Substitutions in a minibinder against 5-hydroxyisourate hydrolase

The target was a bacterial 5-hydroxyisourate hydrolase: MTSGFLTTHVLDTAKGLPAEGIEIVLFRVNGDSREKIATAVTNDDGRTDTPILPAGDFATGTYELIFYAGDYLRRTGQVTVEPLFLDQIPIRFGINEAEIHYHVPLLLSPYSYSTYRGS

The starting design was a helical minibinder of 65 residues: SSAADEELLTRLRHLKKWIREYVDDGEYEGVRLLYQAVQENLAANPTDDPEIARLAAEIRELANQ

Predicted complex (target, then binder):
Amino acid sequence: MTSGFLTTHVLDTAKGLPAEGIEIVLFRVNGDSREKIATAVTNDDGRTDTPILPAGDFATGTYELIFYAGDYLRRTGQVTVEPLFLDQIPIRFGINEAEIHYHVPLLLSPYSYSTYRGS
Amino acid sequence: SSAADEELLTRLRHLKKWIREYVDDGEYEGVRLLYQAVQENLAANPTDDPEIARLAAEIRELANQ
């Protein structure tokens, strides 16, 4: 068992490509407030170059990832009419095991997305 | 095949590539979700194209590993 960390991966299921250049913001959530604790931009493999929450900073709690999918969908010409159906995509989740790897990817298309807890 | 069939083939080939990579990585929840995307695309774009049928069968076999 390794020390805990959080990773993500964005796949463009409409084009069959990793979604390069998506801004991702990670928040720690405390009641009605949230604190930005990390930002990243997806690389050419649709991942972040380092875990979005690395082992040294990893802790249990409530978190929220915001994927800025709309800028990507506009840039790739997949959507043209505003407001977009999917623009900012928030995913709020809990971490209750401090020593395991959490993977929270985004499977993205212009009118649908999926996420899951990977391993 | 029609223009719609060609677009569907392209999308299914992309989805197959990701499913194969996820199978290789052991990300079976991701495989399941990607296979759902394949099924939704097939349901939304009914066709008699035998190449699409063949590709769909290949994806089904791959996703069930």

The site on the target combined strand residues His9, Leu11, Gly16, Leu17, Pro18, Leu107 and Ser114 with loop residues Thr13 through Lys15, Arg47 and the tail from Tyr116 through Ser119. Every structure and binding outcome described here was computed, not measured.

The first mutant changed binder Asp25 to Lys in helix 1 and Asn64 to Ser in helix 3. The starting design could not be placed reliably, so neither old residue had assignable contacts. Predicted affinity increased, and this became the running best. Neither new residue touched the target consistently, which left the gain unexplained.

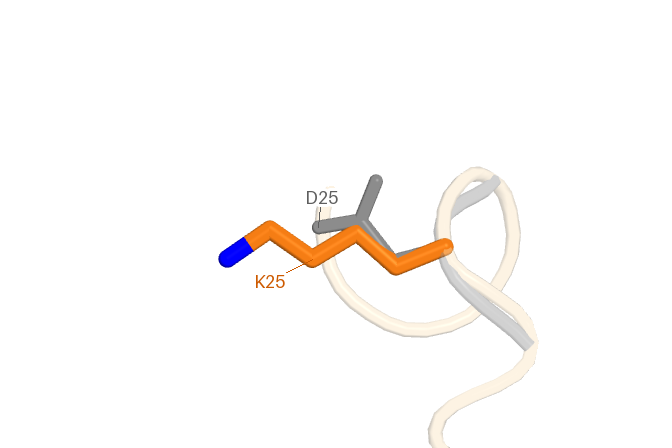
Asp25 to Lys, with the old binder laid onto the new pose; old side chains are gray, new ones orange and target residues blue, though none is near enough here. The close-ups each come from a single predicted structure, whose polar contacts are dashed; the text follows the consensus of the predictions, so the two can differ.

In helix 2, Glu29, which lay against target Tyr116, was changed to Gln. Predicted affinity was essentially unchanged, and the substitution was not kept. Gln met the same ring, suggesting that this contact did not need a negative charge.

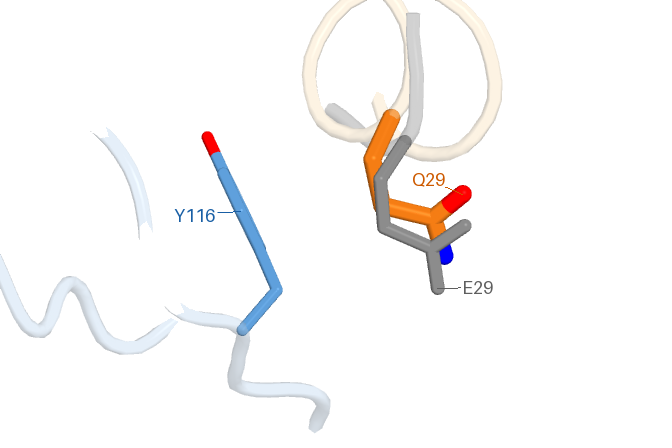
Glu29 to Gln, beside target Tyr116.

The next mutant combined Glu27 to Met, in a binder loop, with Leu34 to Phe in helix 2. Glu27 had rested on target Gly118 and Ser119, hydrogen bonding to the serine and its backbone, while Leu34 touched target Leu107. The pair was predicted to weaken binding. No dependable pose emerged; either lost hydrogen bonding or the bulkier ring could have been responsible.

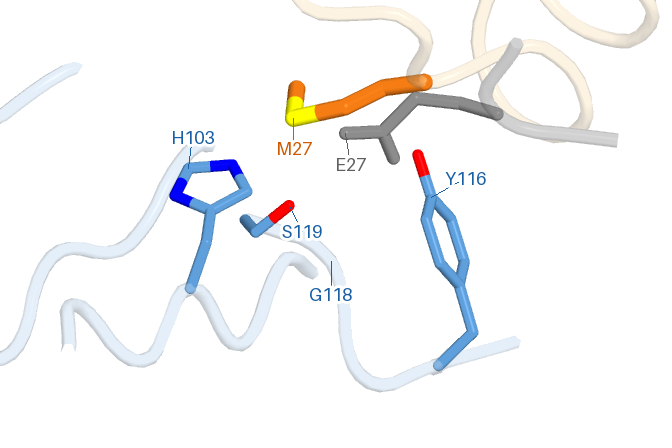
Glu27 to Met, with target His103, Tyr116, Gly118 and Ser119.

Glu27 to Met was then paired with Glu29 to Ala, altering the binder's contacts with target Gly118, Ser119 and Tyr116. Predicted affinity decreased. The placement was again uncertain, and suspicion fell on the shared Met, which cannot hydrogen bond as a carboxylate does, although it was never tested alone.

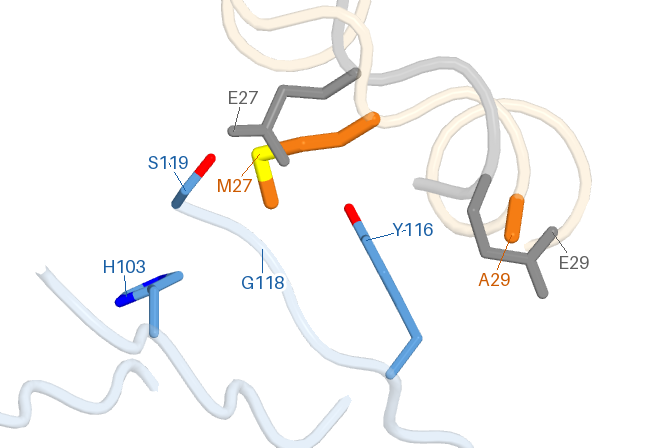
Glu27 to Met and Glu29 to Ala, with target His103, Tyr116, Gly118 and Ser119.

Arg11 to Val in helix 1 came with Glu27 to Pro. Arg11 had hydrogen bonded to the backbone of target Ala14 and leaned on target Lys15, while Glu27 held the target's tail. Predicted affinity fell sharply. The binder had no clear position, plausibly because polar anchors at separate parts of the site were removed together.

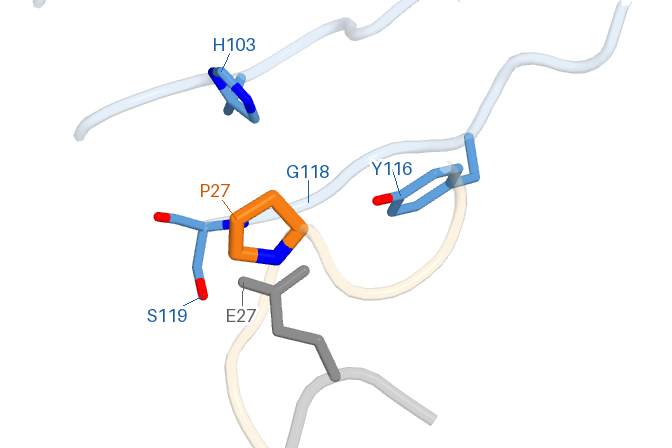
Glu27 to Pro, laid onto the earlier design's pose, near target Tyr116, Gly118 and Ser119.

Another mutant changed Arg11 to Lys, opposite target Ala14 and Lys15, and Glu7 to Asp, at a helix 1 position with no lasting contact. Predicted binding stayed about level, and the running best stood. Lys reproduced the arginine's backbone hydrogen bond and packing, so another long, positive donor seemed adequate.

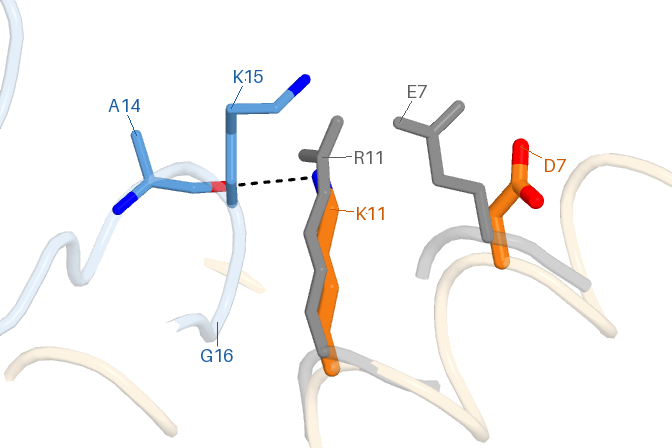
Arg11 to Lys and Glu7 to Asp, with target Ala14, Lys15 and Gly16.

Trp18 to Asn in helix 1 was tried with Glu27 to His, facing the target's tail. The tryptophan had covered target Leu11, Gly16, Leu17 and Pro18. These substitutions were predicted to weaken binding, and left no trustworthy pose. A small amide probably could not cover that nonpolar patch, but its effect was inseparable from the loss of Glu27.

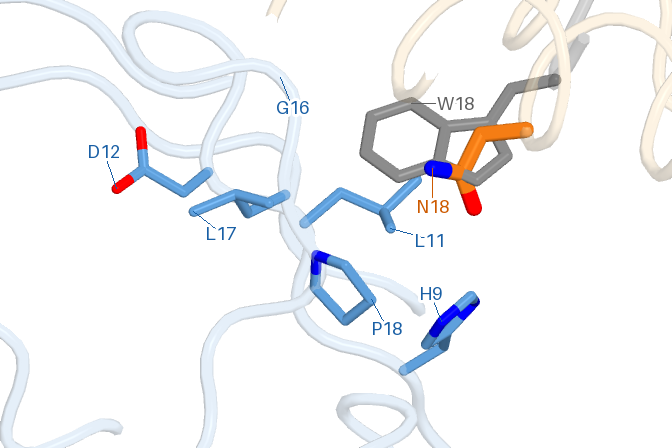
Trp18 to Asn, with target Leu11, Gly16, Leu17 and Pro18.

Leu34, the binder's contact with target Leu107, was next changed to Arg alone. Predicted affinity decreased. The model no longer settled on a binding mode, as might be expected if a charge had been pushed into a hydrophobic contact.

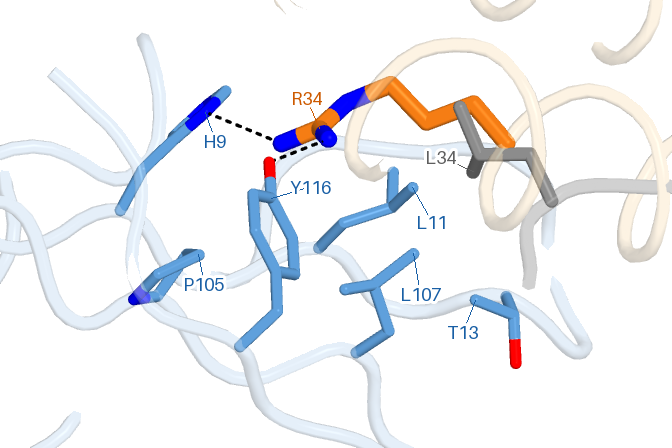
Leu34 to Arg, with target residues including Leu11, Pro105 and Leu107.

His14 to Asn in helix 1 was combined with Glu29 to Thr. His14 had touched target Gly16 and hydrogen bonded to its backbone, and Glu29 lay on target Tyr116. Predicted affinity increased greatly, and both substitutions entered the running best. The new residues made the same contacts as the old. Shorter side chains may have fitted better, but the contacts did not explain the gain, and neither could be credited alone.

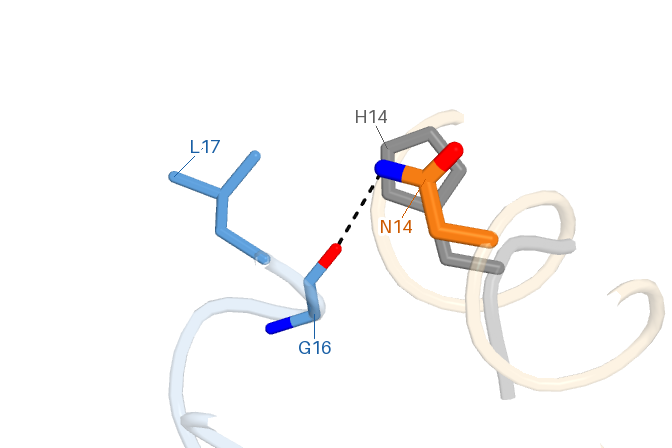
His14 to Asn, beside target Gly16 and Leu17.

Leu15 in helix 1, which only grazed target Thr13 and Gly16, was changed to Thr. This was predicted to weaken binding. Thr brushed only the glycine, and binder Asn14 stopped packing there. The smaller, more polar side chain probably left this space underfilled.

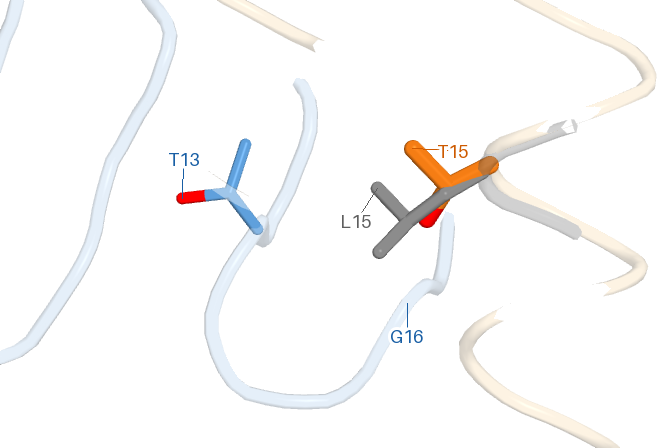
Leu15 to Thr, opposite target Thr13 and Gly16.

In helix 2, Gly30, just within reach of target Tyr116, was changed to Ile. A large decrease in predicted affinity followed. Ile contacted target Leu107 and Tyr116, and binder Leu15 gained packing against target Thr13, but binder Glu27 came off target Gly118 and binder Leu33 off target Tyr116. The added bulk seemed to wedge its neighbours away from the tail.

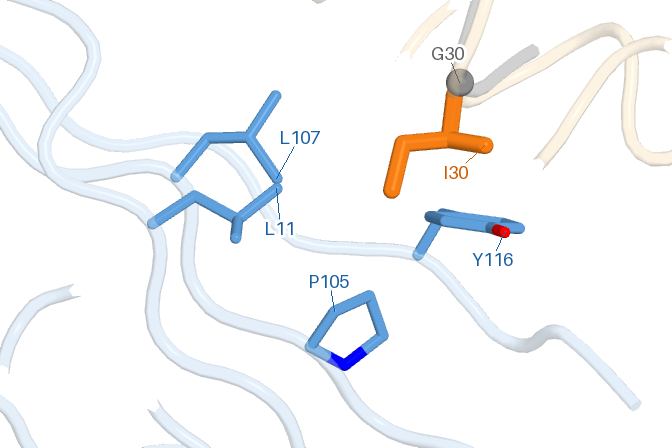
Gly30 to Ile, among target Leu11, Pro105, Leu107 and Tyr116.

Trp18 to Val was paired with Asn41 to Leu in helix 2. Trp18 had spanned target Leu11 and Gly16 through Pro18, and Asn41 had hydrogen bonded to the backbone of target Thr13. Predicted affinity decreased. Val reached only target Leu11, Leu41 found no stable partner, and binder Leu33 left target Ser114. These losses apparently outweighed new contacts from binder Leu15 to target Gly16 and from binder Tyr22 to target His9, the latter including a hydrogen bond.

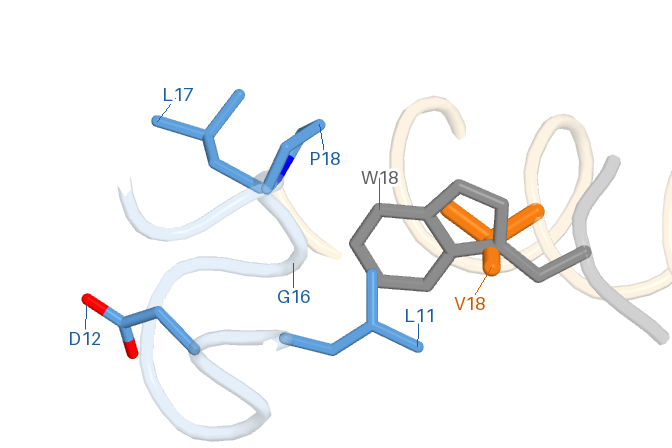
Trp18 to Val, with target Leu11, Gly16, Leu17 and Pro18.

Binder Leu15, still only skimming target Thr13 and Gly16, was then changed to Phe. The substitution was predicted to strengthen binding and was carried forward. The ring settled against both residues, and binder Tyr22 gained a hydrogen bond to target Tyr116, though binder Asn14 lost its packing against target Gly16. Taken with the Thr result, this suggested a gap that a larger hydrophobic group could fill.

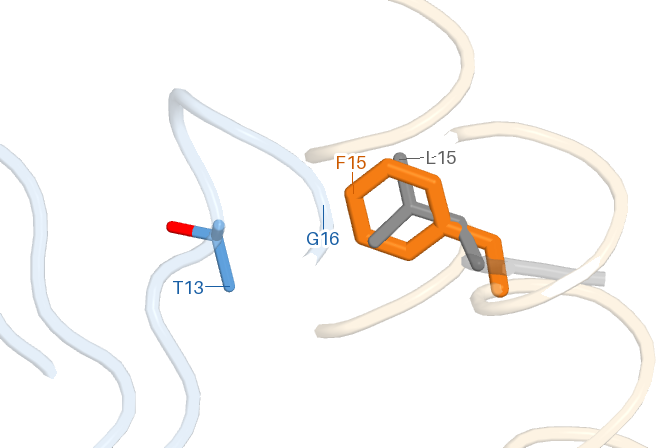
Leu15 to Phe, opposite target Thr13 and Gly16.

Asn14 to Ile replaced the binder amide that hydrogen bonded to the backbone of target Gly16. Predicted affinity dropped steeply. Ile lay against the glycine, but its side chain cannot hydrogen bond, and packing appeared to be a poor substitute.

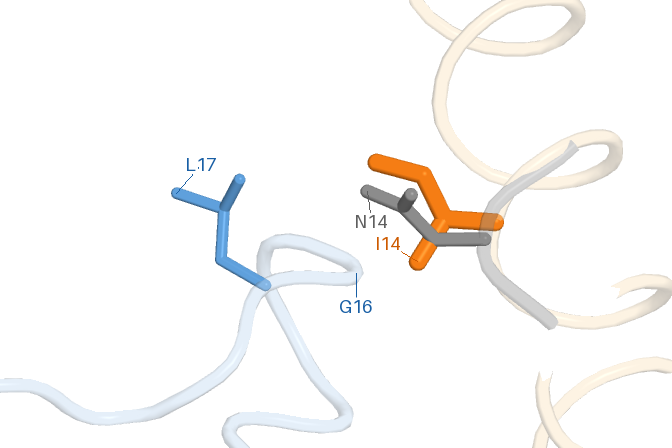
Asn14 to Ile, beside target Gly16 and Leu17.

The following mutant changed Arg11 to Asp and Lys25 to Tyr. Arg11 had bonded to the backbone of target Ala14 and lain along target Lys15 and Gly16; Lys25 scarcely reached target Ser119. Binding was predicted to weaken greatly. Asp kept only the glycine contact, Tyr25 remained marginal, and binder Tyr22 lost its bond to target Tyr116. Losing the donor at position 11 was the likelier cause, though it was not isolated.

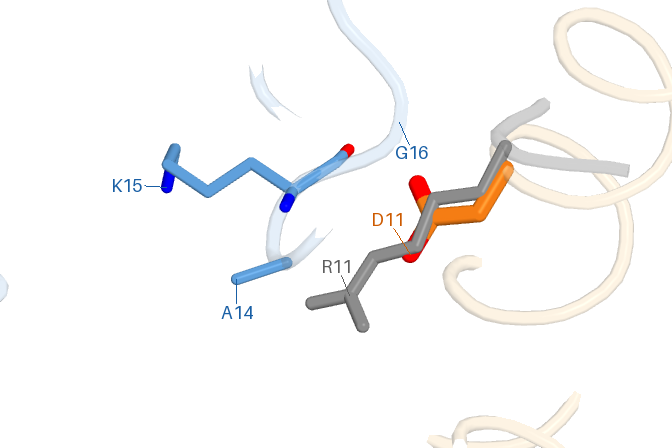
Arg11 to Asp, with target Ala14, Lys15 and Gly16.

Ala37, which sat against target Thr13 from helix 2, was changed to Lys. Predicted affinity decreased. Lys kept that contact, but binder Arg11 lost its hydrogen bond to the backbone of target Ala14, so the longer side chain may have disturbed the fit around this loop.

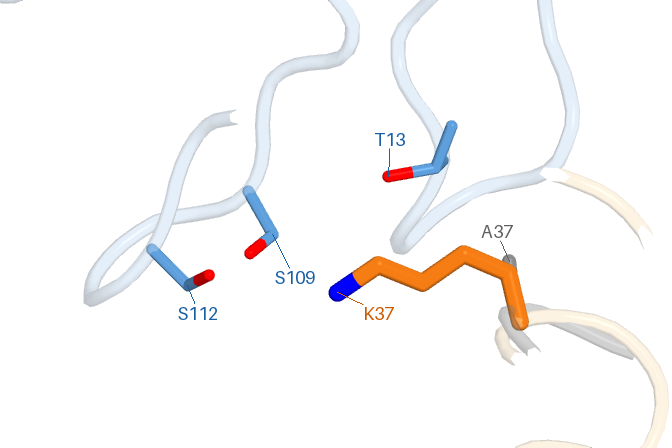
Ala37 to Lys, with target Thr13, Ser109 and Ser112.

Binder Asn14, the hydrogen bond partner of target Gly16, was also changed to Asp. This was predicted to weaken binding severely. Asp touched the glycine without bonding to it, and target Tyr116 exchanged its hydrogen bond with binder Tyr22 for one with binder Glu27. Asp resembles Asn in shape but lacks a side-chain NH. Since His and Asn made the bond and Ile and Asp did not, the position probably needed a donor for the backbone carbonyl.

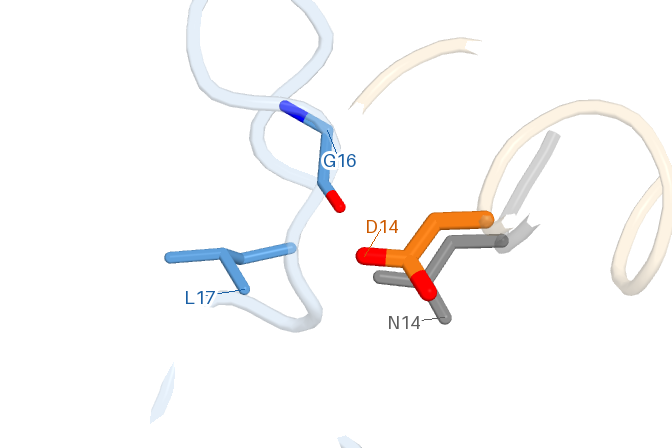
Asn14 to Asp, beside target Gly16 and Leu17.

Thr10 in helix 1, which had no persistent contact with the target, was changed to Arg. Predicted affinity increased, and the mutant became the running best. Arg hydrogen bonded to the backbone of target Lys15 and Gly16 and rested on target Leu17. Its length presumably brought donors to carbonyls that Thr could not reach.

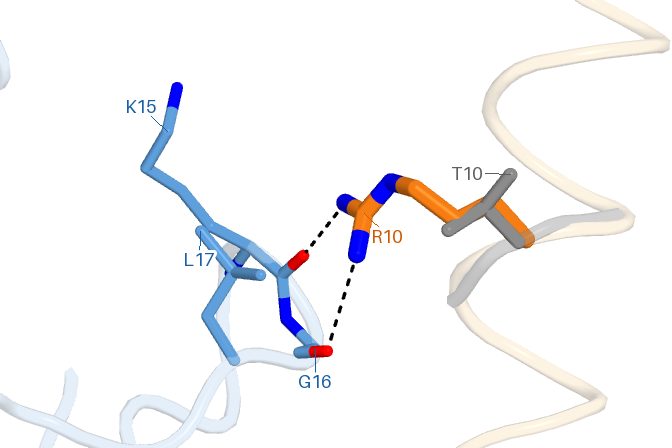
Thr10 to Arg, with target Lys15, Gly16 and Leu17.

The best design overall carried Thr10 to Arg, His14 to Asn, Leu15 to Phe, Asp25 to Lys, Glu29 to Thr and Asn64 to Ser. Its interface was modelled with confidence, and its predicted affinity was far above that of the start.

Its sequence was: SSAADEELLRRLRNFKKWIREYVDKGEYTGVRLLYQAVQENLAANPTDDPEIARLAAEIRELASQ

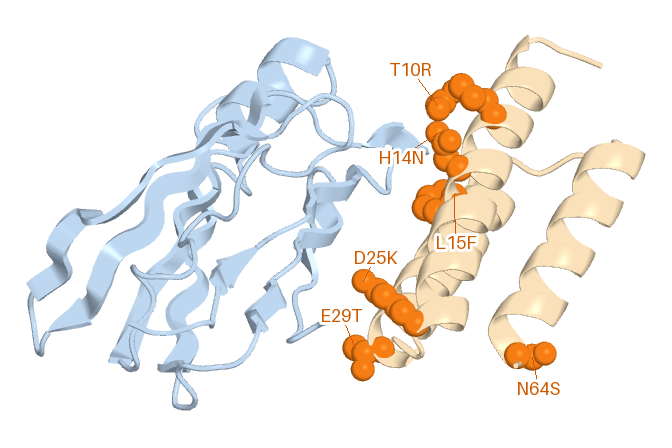
The final complex, with the target pale blue, the binder pale orange and side chains that differ from the start as orange spheres.

The predictions favored a binder that offered hydrogen bond donors to the target backbone from Thr13 through Gly16. On the binder, that meant Arg at 10, Arg or Lys at 11, and Asn at 14 and 41. They also favored aromatic cover beside those donors, with binder Phe15 over target Thr13 and Gly16, and binder Trp18 over the patch around target Leu11. Binder Leu33 and Leu34 met target Leu107, while binder Glu27 and Thr29 held the tail at target Ser119 and Tyr116, respectively. The case for binder Trp18, Glu27, Thr29, Asn41 and position 11 rested on contacts and paired substitutions, and that for Leu33 on contacts alone.

The changes the predictions disfavored in the binder were removing donors at 11 or 14, shrinking 15 or 18, replacing Glu27, putting Arg at 34, and adding bulk at Gly30 or Ala37. Extra packing was not enough in itself: the models preferred it where it filled a gap and left the hydrogen bonds to the target backbone and the grip on the tail intact.